The target is the glycine cleavage system transcriptional repressor from Fulvimonas soli.

Target sequence: MNRPPSRAGNDHQLLIHTLTPASRAPLLGLAKRIADAGCNLADARVSTIGNDASLMLLASGSWDAVAKLETALAKLGRDPELHLQHYRTGPREPSGHLLPYLVEVVAADRPGILVKIVEFFSHHDIRVEQLSSMRYQALQTGAEMFQAQITIGIPAELHLAALRDDFLELCDGLNLDAIMDPVKF

Starting binder sequence: SDEEKAERHLRKALSYLEAGNDRFAASILFRLRRAAKKTSPETREYYFRKAKPVEEVLRERARRR

Backbone model:
Amino acid sequence: MNRPPSRAGNDHQLLIHTLTPASRAPLLGLAKRIADAGCNLADARVSTIGNDASLMLLASGSWDAVAKLETALAKLGRDPELHLQHYRTGPREPSGHLLPYLVEVVAADRPGILVKIVEFFSHHDIRVEQLSSMRYQALQTGAEMFQAQITIGIPAELHLAALRDDFLELCDGLNLDAIMDPVKF
Amino acid sequence: SDEEKAERHLRKALSYLEAGNDRFAASILFRLRRAAKKTSPETREYYFRKAKPVEEVLRERARRR
Repeated sequence: MNRPPSRAGNDHQLLIHTLTPASRAPLLGLAKRIADAGCNLADARVSTIGNDASLMLLASGSWDAVAKLETALAKLGRDPELHLQHYRTGPREPSGHLLPYLVEVVAADRPGILVKIVEFFSHHDIRVEQLSSMRYQALQTGAEMFQAQITIGIPAELHLAALRDDFLELCDGLNLDAIMDPVKF
Repeated sequence: SDEEKAERHLRKALSYLEAGNDRFAASILFRLRRAAKKTSPETREYYFRKAKPVEEVLRERARRR
């Protein structure tokens, strides 16, 4: 029987997102406000792409601590130069038997590489948890290259050898160099 | 063809080894052996023979780390 969250528990969560120029990313200021409100920083993602930064922070605490944090963020959000959003969210459903894997891809850059990779995982009911990519110029040849690092969760009951074989066929057909290995902690 | 795949993988593995990217070299050698297994026994033996010294270099580098 599922029990609703109590107001007194520490299971209340606030998701916070900011978008700024990279030079004005408010990571320290946000971290201090989370702590000052009596919340814990449960999870964080920080990305710099081009000249801009995206911060995604998950704060947790009591109902009252999160309410205090919401008040502080509302004041901060009056700054028109700061794109800040926040909302209360629930705990993530347990992903029970997912094993984290890292996929690394290198190829000559061309449109559609990433779409084909994401499409492959979608057809296998595998969700991409994190993805970063970049384009670069190969030092020896000058060729435009594409690189991606993709974190996926593979169900423990899935036949990994069969998935890997299918993935290798995709890579051969698209002329991609790739690794699919378990994440090491 | 599987022979063409094996040849491409051999060349890519050597290129990654020369560049110092041992993880990709090892990954490509696995794909080389996979492609070679689908060829004639003579072609398979040729590529297995070509892969072996590259794998030995990779194994030696892994010991020194």

All structures and binding effects described here are predicted by computation, and none is measured in the laboratory.

K12H/F24L, applied to the starting binder, yields a variant predicted to bind about equally well. In the binder's first helix, His12 hydrogen-bonds to target Asp177 but lacks the lysine's salt bridge and its bond to target Asn175. In the second helix, Leu24 covers target Val106, Asp177, Ala178 and Ile179 as phenylalanine does, missing only Glu104. New contacts from binder Tyr16, Asn21 and Arg31 may offset losses here and elsewhere. The starting binder remains the working design.

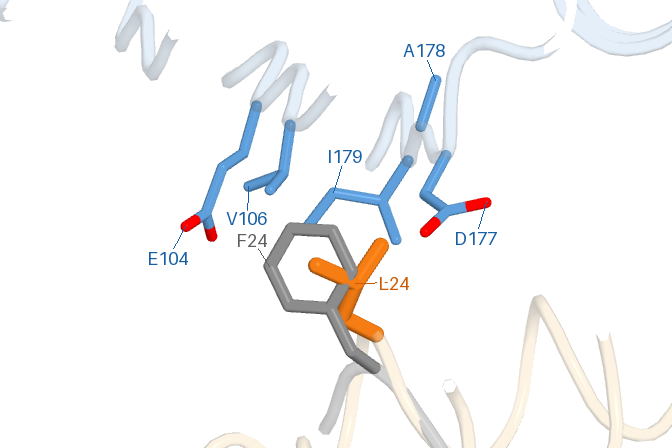
F24L is shown with target Glu104, Val106, Asp177, Ala178 and Ile179, with the old side chain in gray, the new one in orange and target residues in blue. Only one of the repeated predictions is pictured each time, with dashes for its possible hydrogen bonds; the discussion ignores those that don't recur across predictions.

K5H/F24I yields a binder expected to grip the target less firmly than the working design. No reliable complex emerges, so the new contacts are unknown. Binder Lys5 only grazes target Asp172, whereas Phe24 lies across the target's strands. Since leucine is tolerated at 24, isoleucine's branching near the backbone may fit poorly, though His5 could also contribute.

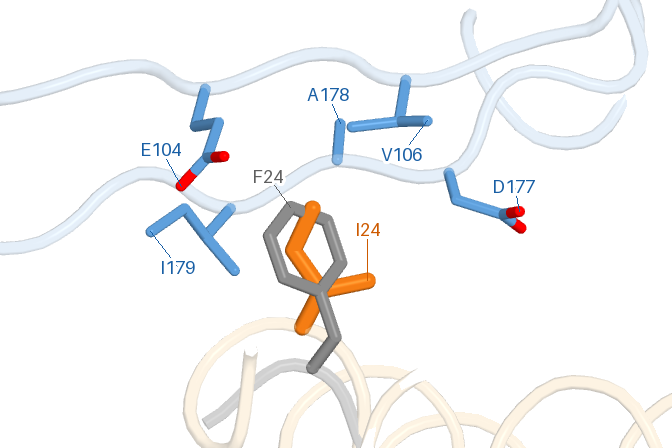
F24I is shown with target Glu104, Val106, Asp177, Ala178 and Ile179.

According to the structural model, F24P/S27L decreases binding and leaves the binder's placement uncertain. Proline lacks a backbone amide hydrogen and may distort the second helix, besides removing the Phe24 ring. Leucine cannot reproduce the hydrogen bond from binder Ser27 to the backbone of target Ala178.

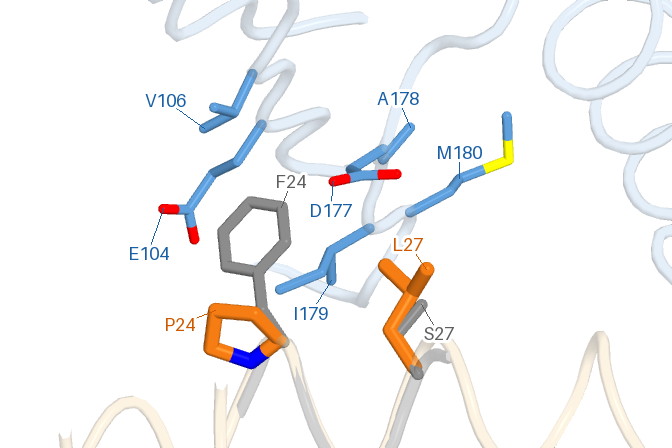
F24P/S27L, laid onto the earlier design's pose, is shown with target Glu104, Val106 and Asp177 through Met180.

R34K/K38M yields a binder with predicted affinity comparable to the working design's. Binder Arg34 pairs with Asp165 and Glu169 on the target's helix and rests against Leu168, while Lys34 keeps only the Glu169 salt bridge. Neutral Met38 gives up the other bridge to Glu169 and finds no lasting partner. These charge pairs appear partly dispensable, perhaps because water competes for them. The variant is not carried forward.

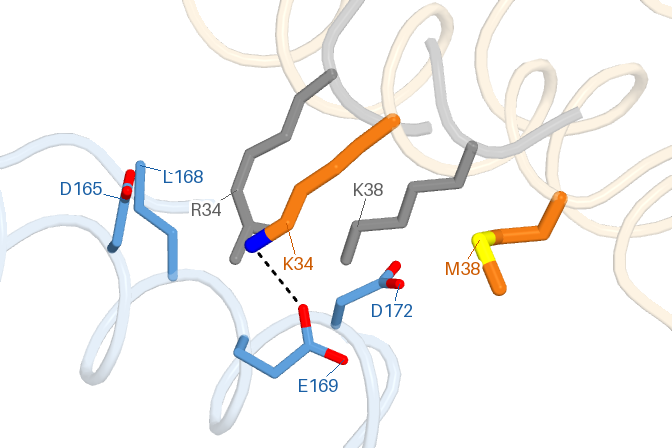
R34K/K38M is shown with target Asp165, Leu168, Glu169 and Asp172.

Y16R/S27G yields a binder predicted to hold the target less firmly, with no dependable bound arrangement. Binder Tyr16 both leans on target Asp177 and hydrogen-bonds to it, a geometry that flexible arginine may not match despite its favorable charge. Gly27 removes the hydroxyl that reaches the target backbone and may loosen the helix.

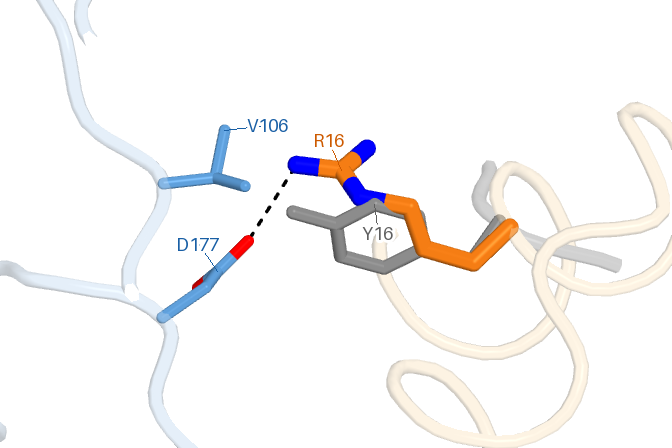
Y16R is shown with target Val106 and Asp177.

In the model, F24N/R31Y reduces binding, and the complex is poorly defined. Small, polar asparagine seems ill suited to covering target Val106 and Ile179. Tyrosine removes the charge of binder Arg31, which pairs with target Asp172 while touching Leu168 and hydrogen-bonding to the Leu176 backbone. Either change could account for the decline.

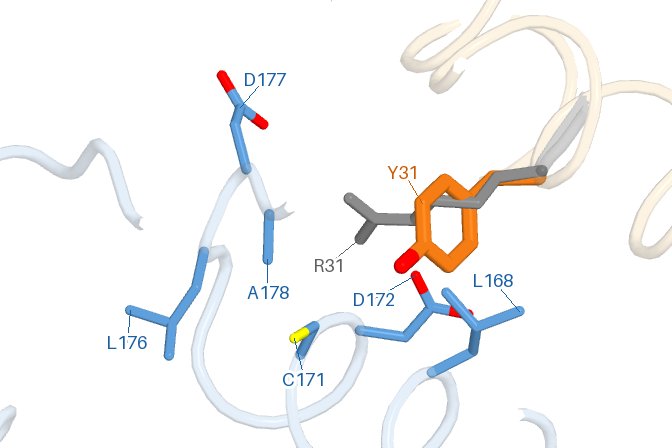
R31Y, laid onto the earlier design's pose, is shown with target Leu168, Cys171, Asp172, Leu176, Asp177 and Ala178.

F24M/S27L, applied to the working design, yields a looser predicted binder that cannot be placed with certainty. Methionine keeps position 24 nonpolar but replaces a rigid ring with a flexible chain. Both variants containing Leu27 fare worse, suggesting crowding near target Ala178, although both also alter Phe24.

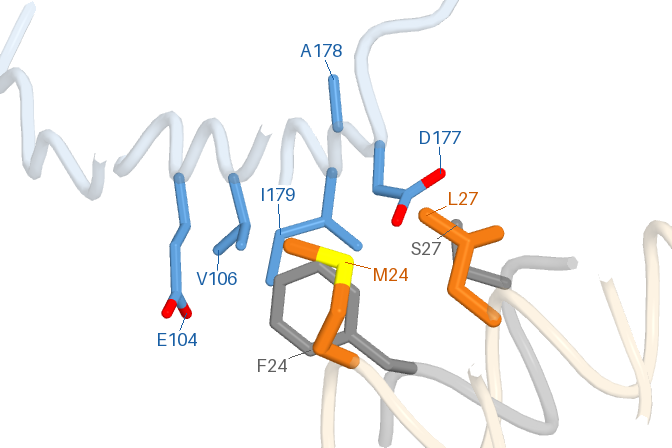
F24M/S27L is shown with target Glu104, Val106, Asp177, Ala178 and Ile179.

I28K/R31H yields a binder expected to grip about as firmly as the working design, which stays unchanged. In the second helix, Lys28 preserves isoleucine's contact with target Asp177 and adds a salt bridge to it. His31 still touches target Leu168 but loses the arginine's links to Asp172 and Leu176, and binder Arg34 and Lys38 each lose a salt bridge. The gain and the losses may cancel.

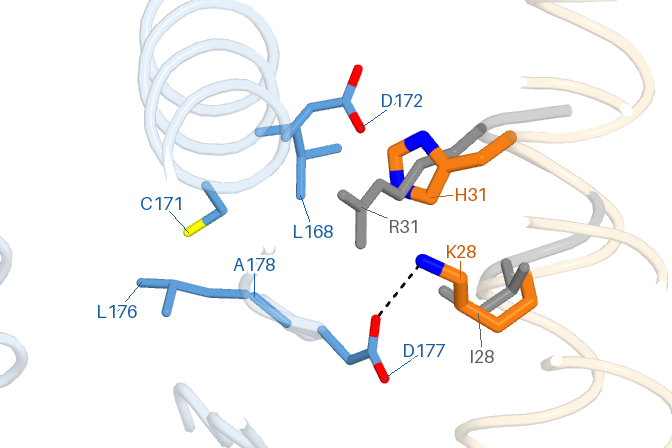
I28K/R31H is shown with target Leu168, Cys171, Asp172, Leu176, Asp177 and Ala178.

According to the structural model, F24W/I28K greatly increases binding, and this variant becomes the working design. Binder Trp24 meets the same target residues as phenylalanine (Glu104, Val106, Asp177, Ala178 and Ile179), and its larger ring plausibly covers them more fully. Lys28 again pairs with Asp177, now with Arg31 intact. Binder Lys5 also settles against target Asp172, and Ser27 against Ile179. Neither mutation is tested alone, so the credit belongs to the pair.

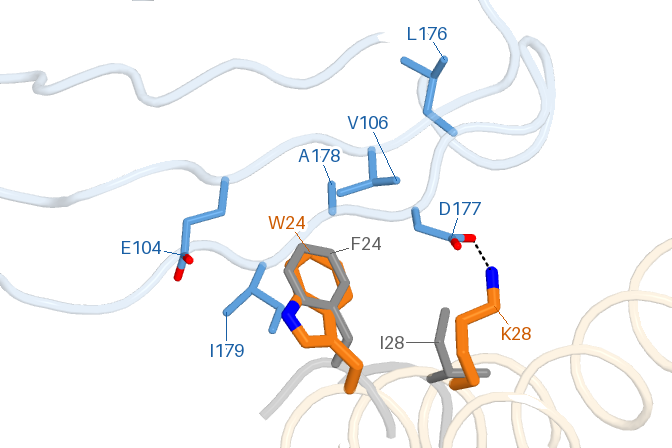
F24W/I28K is shown with target Glu104, Val106, Leu176, Asp177, Ala178 and Ile179.

Y16F/R23K yields a much looser predicted binder than this new working design, without a reliable docking position. Phenylalanine lacks the hydroxyl through which binder Tyr16 bonds to target Asp177. Arg23, in the second helix, bridges target Glu104 and Asp181 while lying against Ile179. Lysine keeps the charge, but its single amino group may not span both carboxylates.

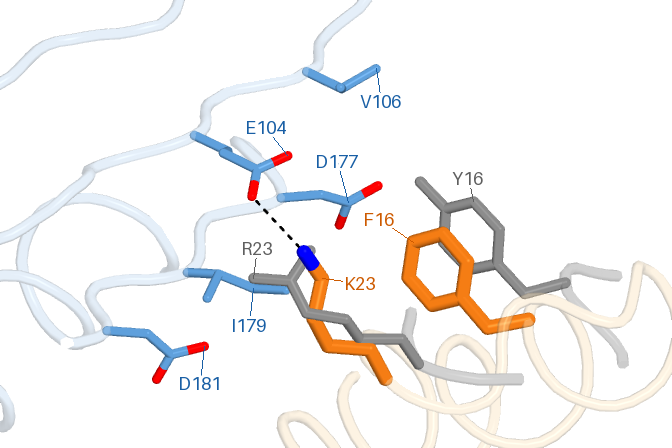
Y16F/R23K is shown with target Glu104, Val106, Asp177, Ile179 and Asp181.

F30W/R31K yields a binder computed to grip far less firmly, and its orientation on the target is unresolved. Binder Phe30 and Arg31 both contact target Leu168. Tryptophan may crowd that spot, and lysine offers fewer hydrogen-bond donors than arginine. Because histidine is tolerated at 31 alongside Lys28, the loss of arginine alone is an uncertain explanation.

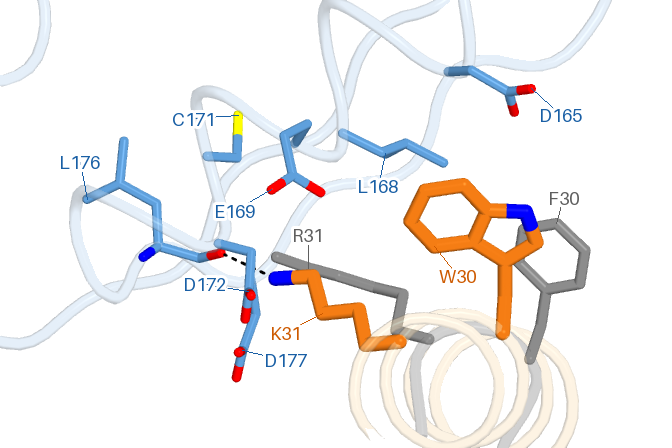
F30W/R31K is shown with target Asp165, Leu168, Glu169, Cys171, Asp172, Leu176 and Asp177.

The model indicates that R8Q/R23E sharply decreases binding and gives no trustworthy complex. Gln8 shortens and neutralizes a first-helix side chain that hydrogen-bonds to target Asn175. Glu23 puts a negative charge where arginine pairs with target Glu104 and Asp181, making repulsion a likely contributor.

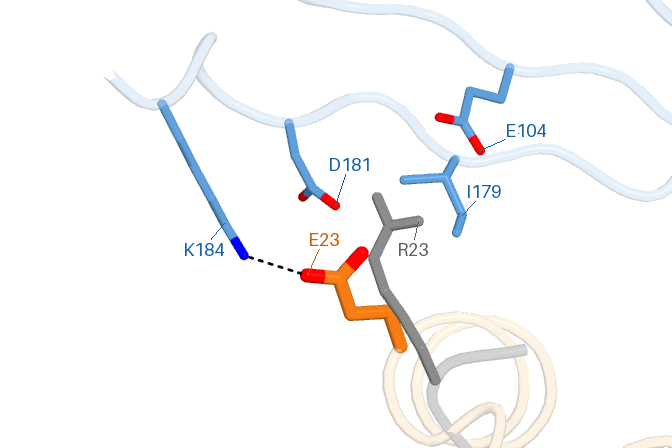
R23E is shown with target Glu104, Ile179, Asp181 and Lys184.

K12R/R23F yields a far weaker binder in the prediction, again without a settled position. Arg12 could in principle preserve the lysine's salt bridge to target Asp177. Phe23 might cover target Ile179 but cannot pair with Glu104 or Asp181. Lysine, glutamate and phenylalanine at 23 all accompany large losses, which points to a need for arginine, though each comes with another mutation.

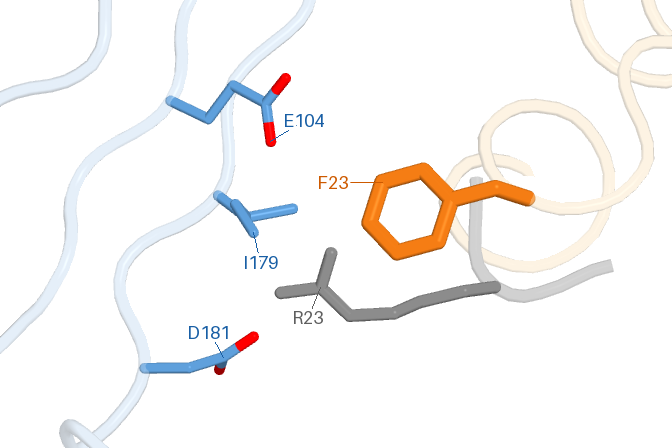
R23F is shown with target Glu104, Ile179 and Asp181.

H9N/R33G yields a binder expected to grip more firmly, and it becomes the working design. The mutated residues' own contacts do not explain this: Asn9, in the first helix, only brushes the target Asp172 to which histidine hydrogen-bonds, and neither arginine nor glycine at 33 engages the target steadily. A small repositioning may be involved. Binder Arg8 gains a bond to the Asp172 backbone and Lys12 regains one to Asn175, while Arg31 and Arg34 lose bonds to the target backbone.

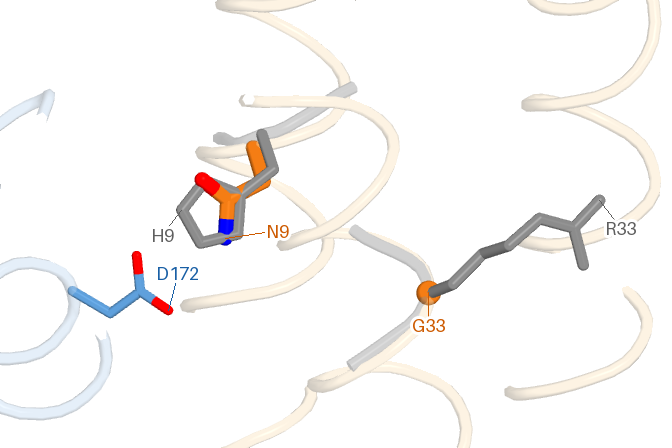
H9N/R33G is shown with target Asp172.

According to the structural model, K12Y/K38H greatly decreases binding and leaves the complex ill defined. Binder Lys12 links target Asn175 and Asp177, which bulky, neutral tyrosine may be unable to do. His38 probably forfeits the salt bridge to target Glu169, but the earlier tolerance of Met38 makes Tyr12 the likelier cause.

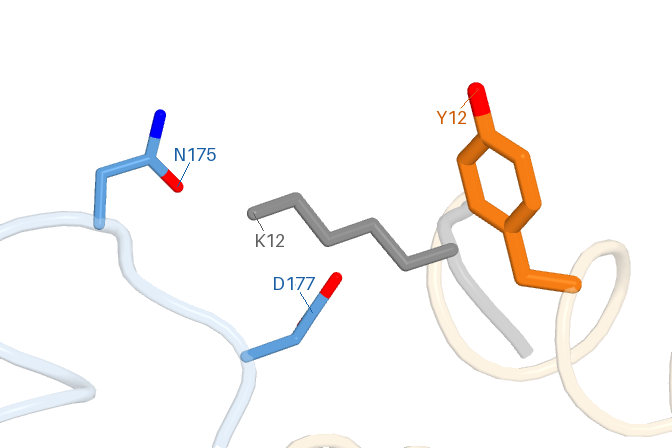
K12Y is shown with target Asn175 and Asp177.

A35L/E56R yields a tighter predicted binder and is adopted as the working design. In the second helix, Leu35 reaches target Asp172, where alanine makes no lasting contact, and binder Lys5 and Arg8 gain contacts with Asp172 and Asn175, respectively. Position 56, in the third helix, has no steady target contact before or after, although the charge reversal could favor this acidic surface from a distance. The two contributions are not separated.

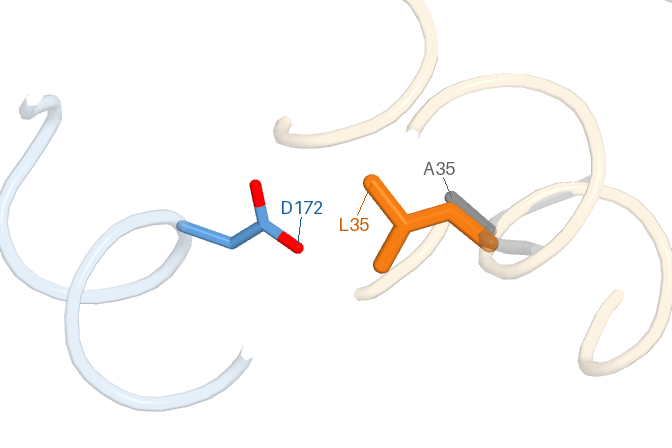
A35L is shown with target Asp172.

K5Y/R8Q yields a binder predicted to hold the target less firmly than the working design. Binder Tyr5 extends the lysine's contact from target Asp172 to Gly173. Gln8 keeps the bond to the Asp172 backbone but no longer lies against Asn175, and binder Lys38 loses its bridge to target Glu169. Removing two positive charges near an acidic helix may outweigh the added contact.

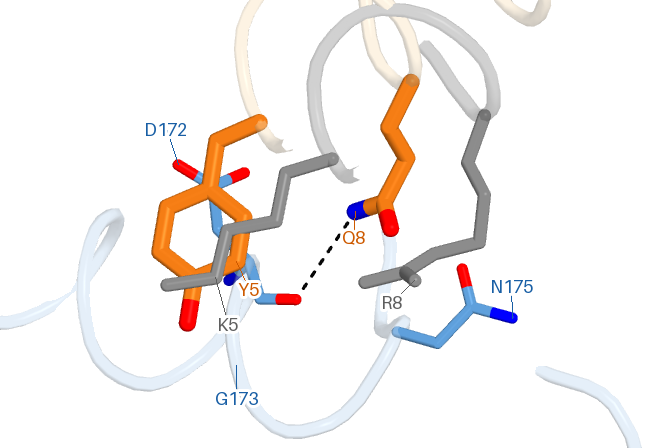
K5Y/R8Q is shown with target Asp172, Gly173 and Asn175.

In the model, R8W/K12W strongly reduces binding, and no convincing complex forms. Two large rings replace flexible, positive side chains on successive turns of the binder's first helix. They probably fit poorly against target Asp172, Asn175 and Asp177, and neither can form a salt bridge.

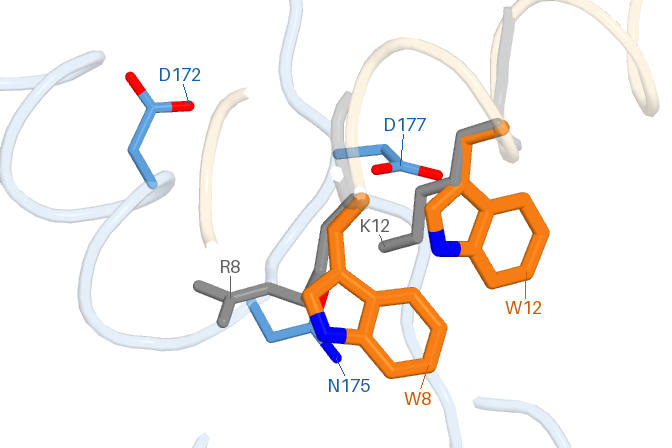
R8W/K12W, laid onto the earlier design's pose, is shown with target Asp172, Asn175 and Asp177.

The best design carries H9N/F24W/I28K/R33G/A35L/E56R and is predicted to bind far better than the starting binder. Its interface is modelled with confidence, and here Asn9 does hydrogen-bond to target Asp172.

Final binder sequence: SDEEKAERNLRKALSYLEAGNDRWAASKLFRLGRLAKKTSPETREYYFRKAKPVERVLRERARRR

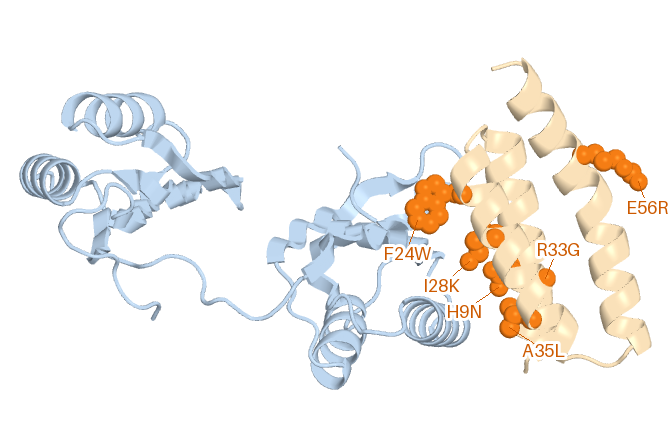
The final complex is shown with the target in pale blue, the binder in pale orange and side chains that differ from the start as orange spheres.

Overall, the predictions favor a binder that covers the target's nonpolar strand patch and meets the surrounding acids with positive side chains, with the caveat that every variant changes two positions. The best design places tryptophan at binder position 24, over target Val106 and Ile179, with Arg23 beside it bridging Glu104 and Asp181. Target Asp177 is served by the charges of Lys12 and Lys28 and the hydroxyl of Tyr16, while small Ser27 fits against Ile179. Along the target's helix and adjoining loop, binder Arg31 meets Leu168 and Asp172, Leu35 adds contact with Asp172, and Lys5, Arg8 and Asn9 engage the Asp172 and Asn175 region. The salt bridges from binder Arg34 and Lys38 appear more negotiable.

The predictions disfavor variants that replace binder Arg23, Tyr16 or Ser27, even conservatively, or that put proline, asparagine, isoleucine or methionine at 24. Tryptophan or tyrosine at 5, 8, 12, 30 or 31 also accompanies weaker predicted binding, so the added aromatic bulk that this target appears to welcome is at position 24.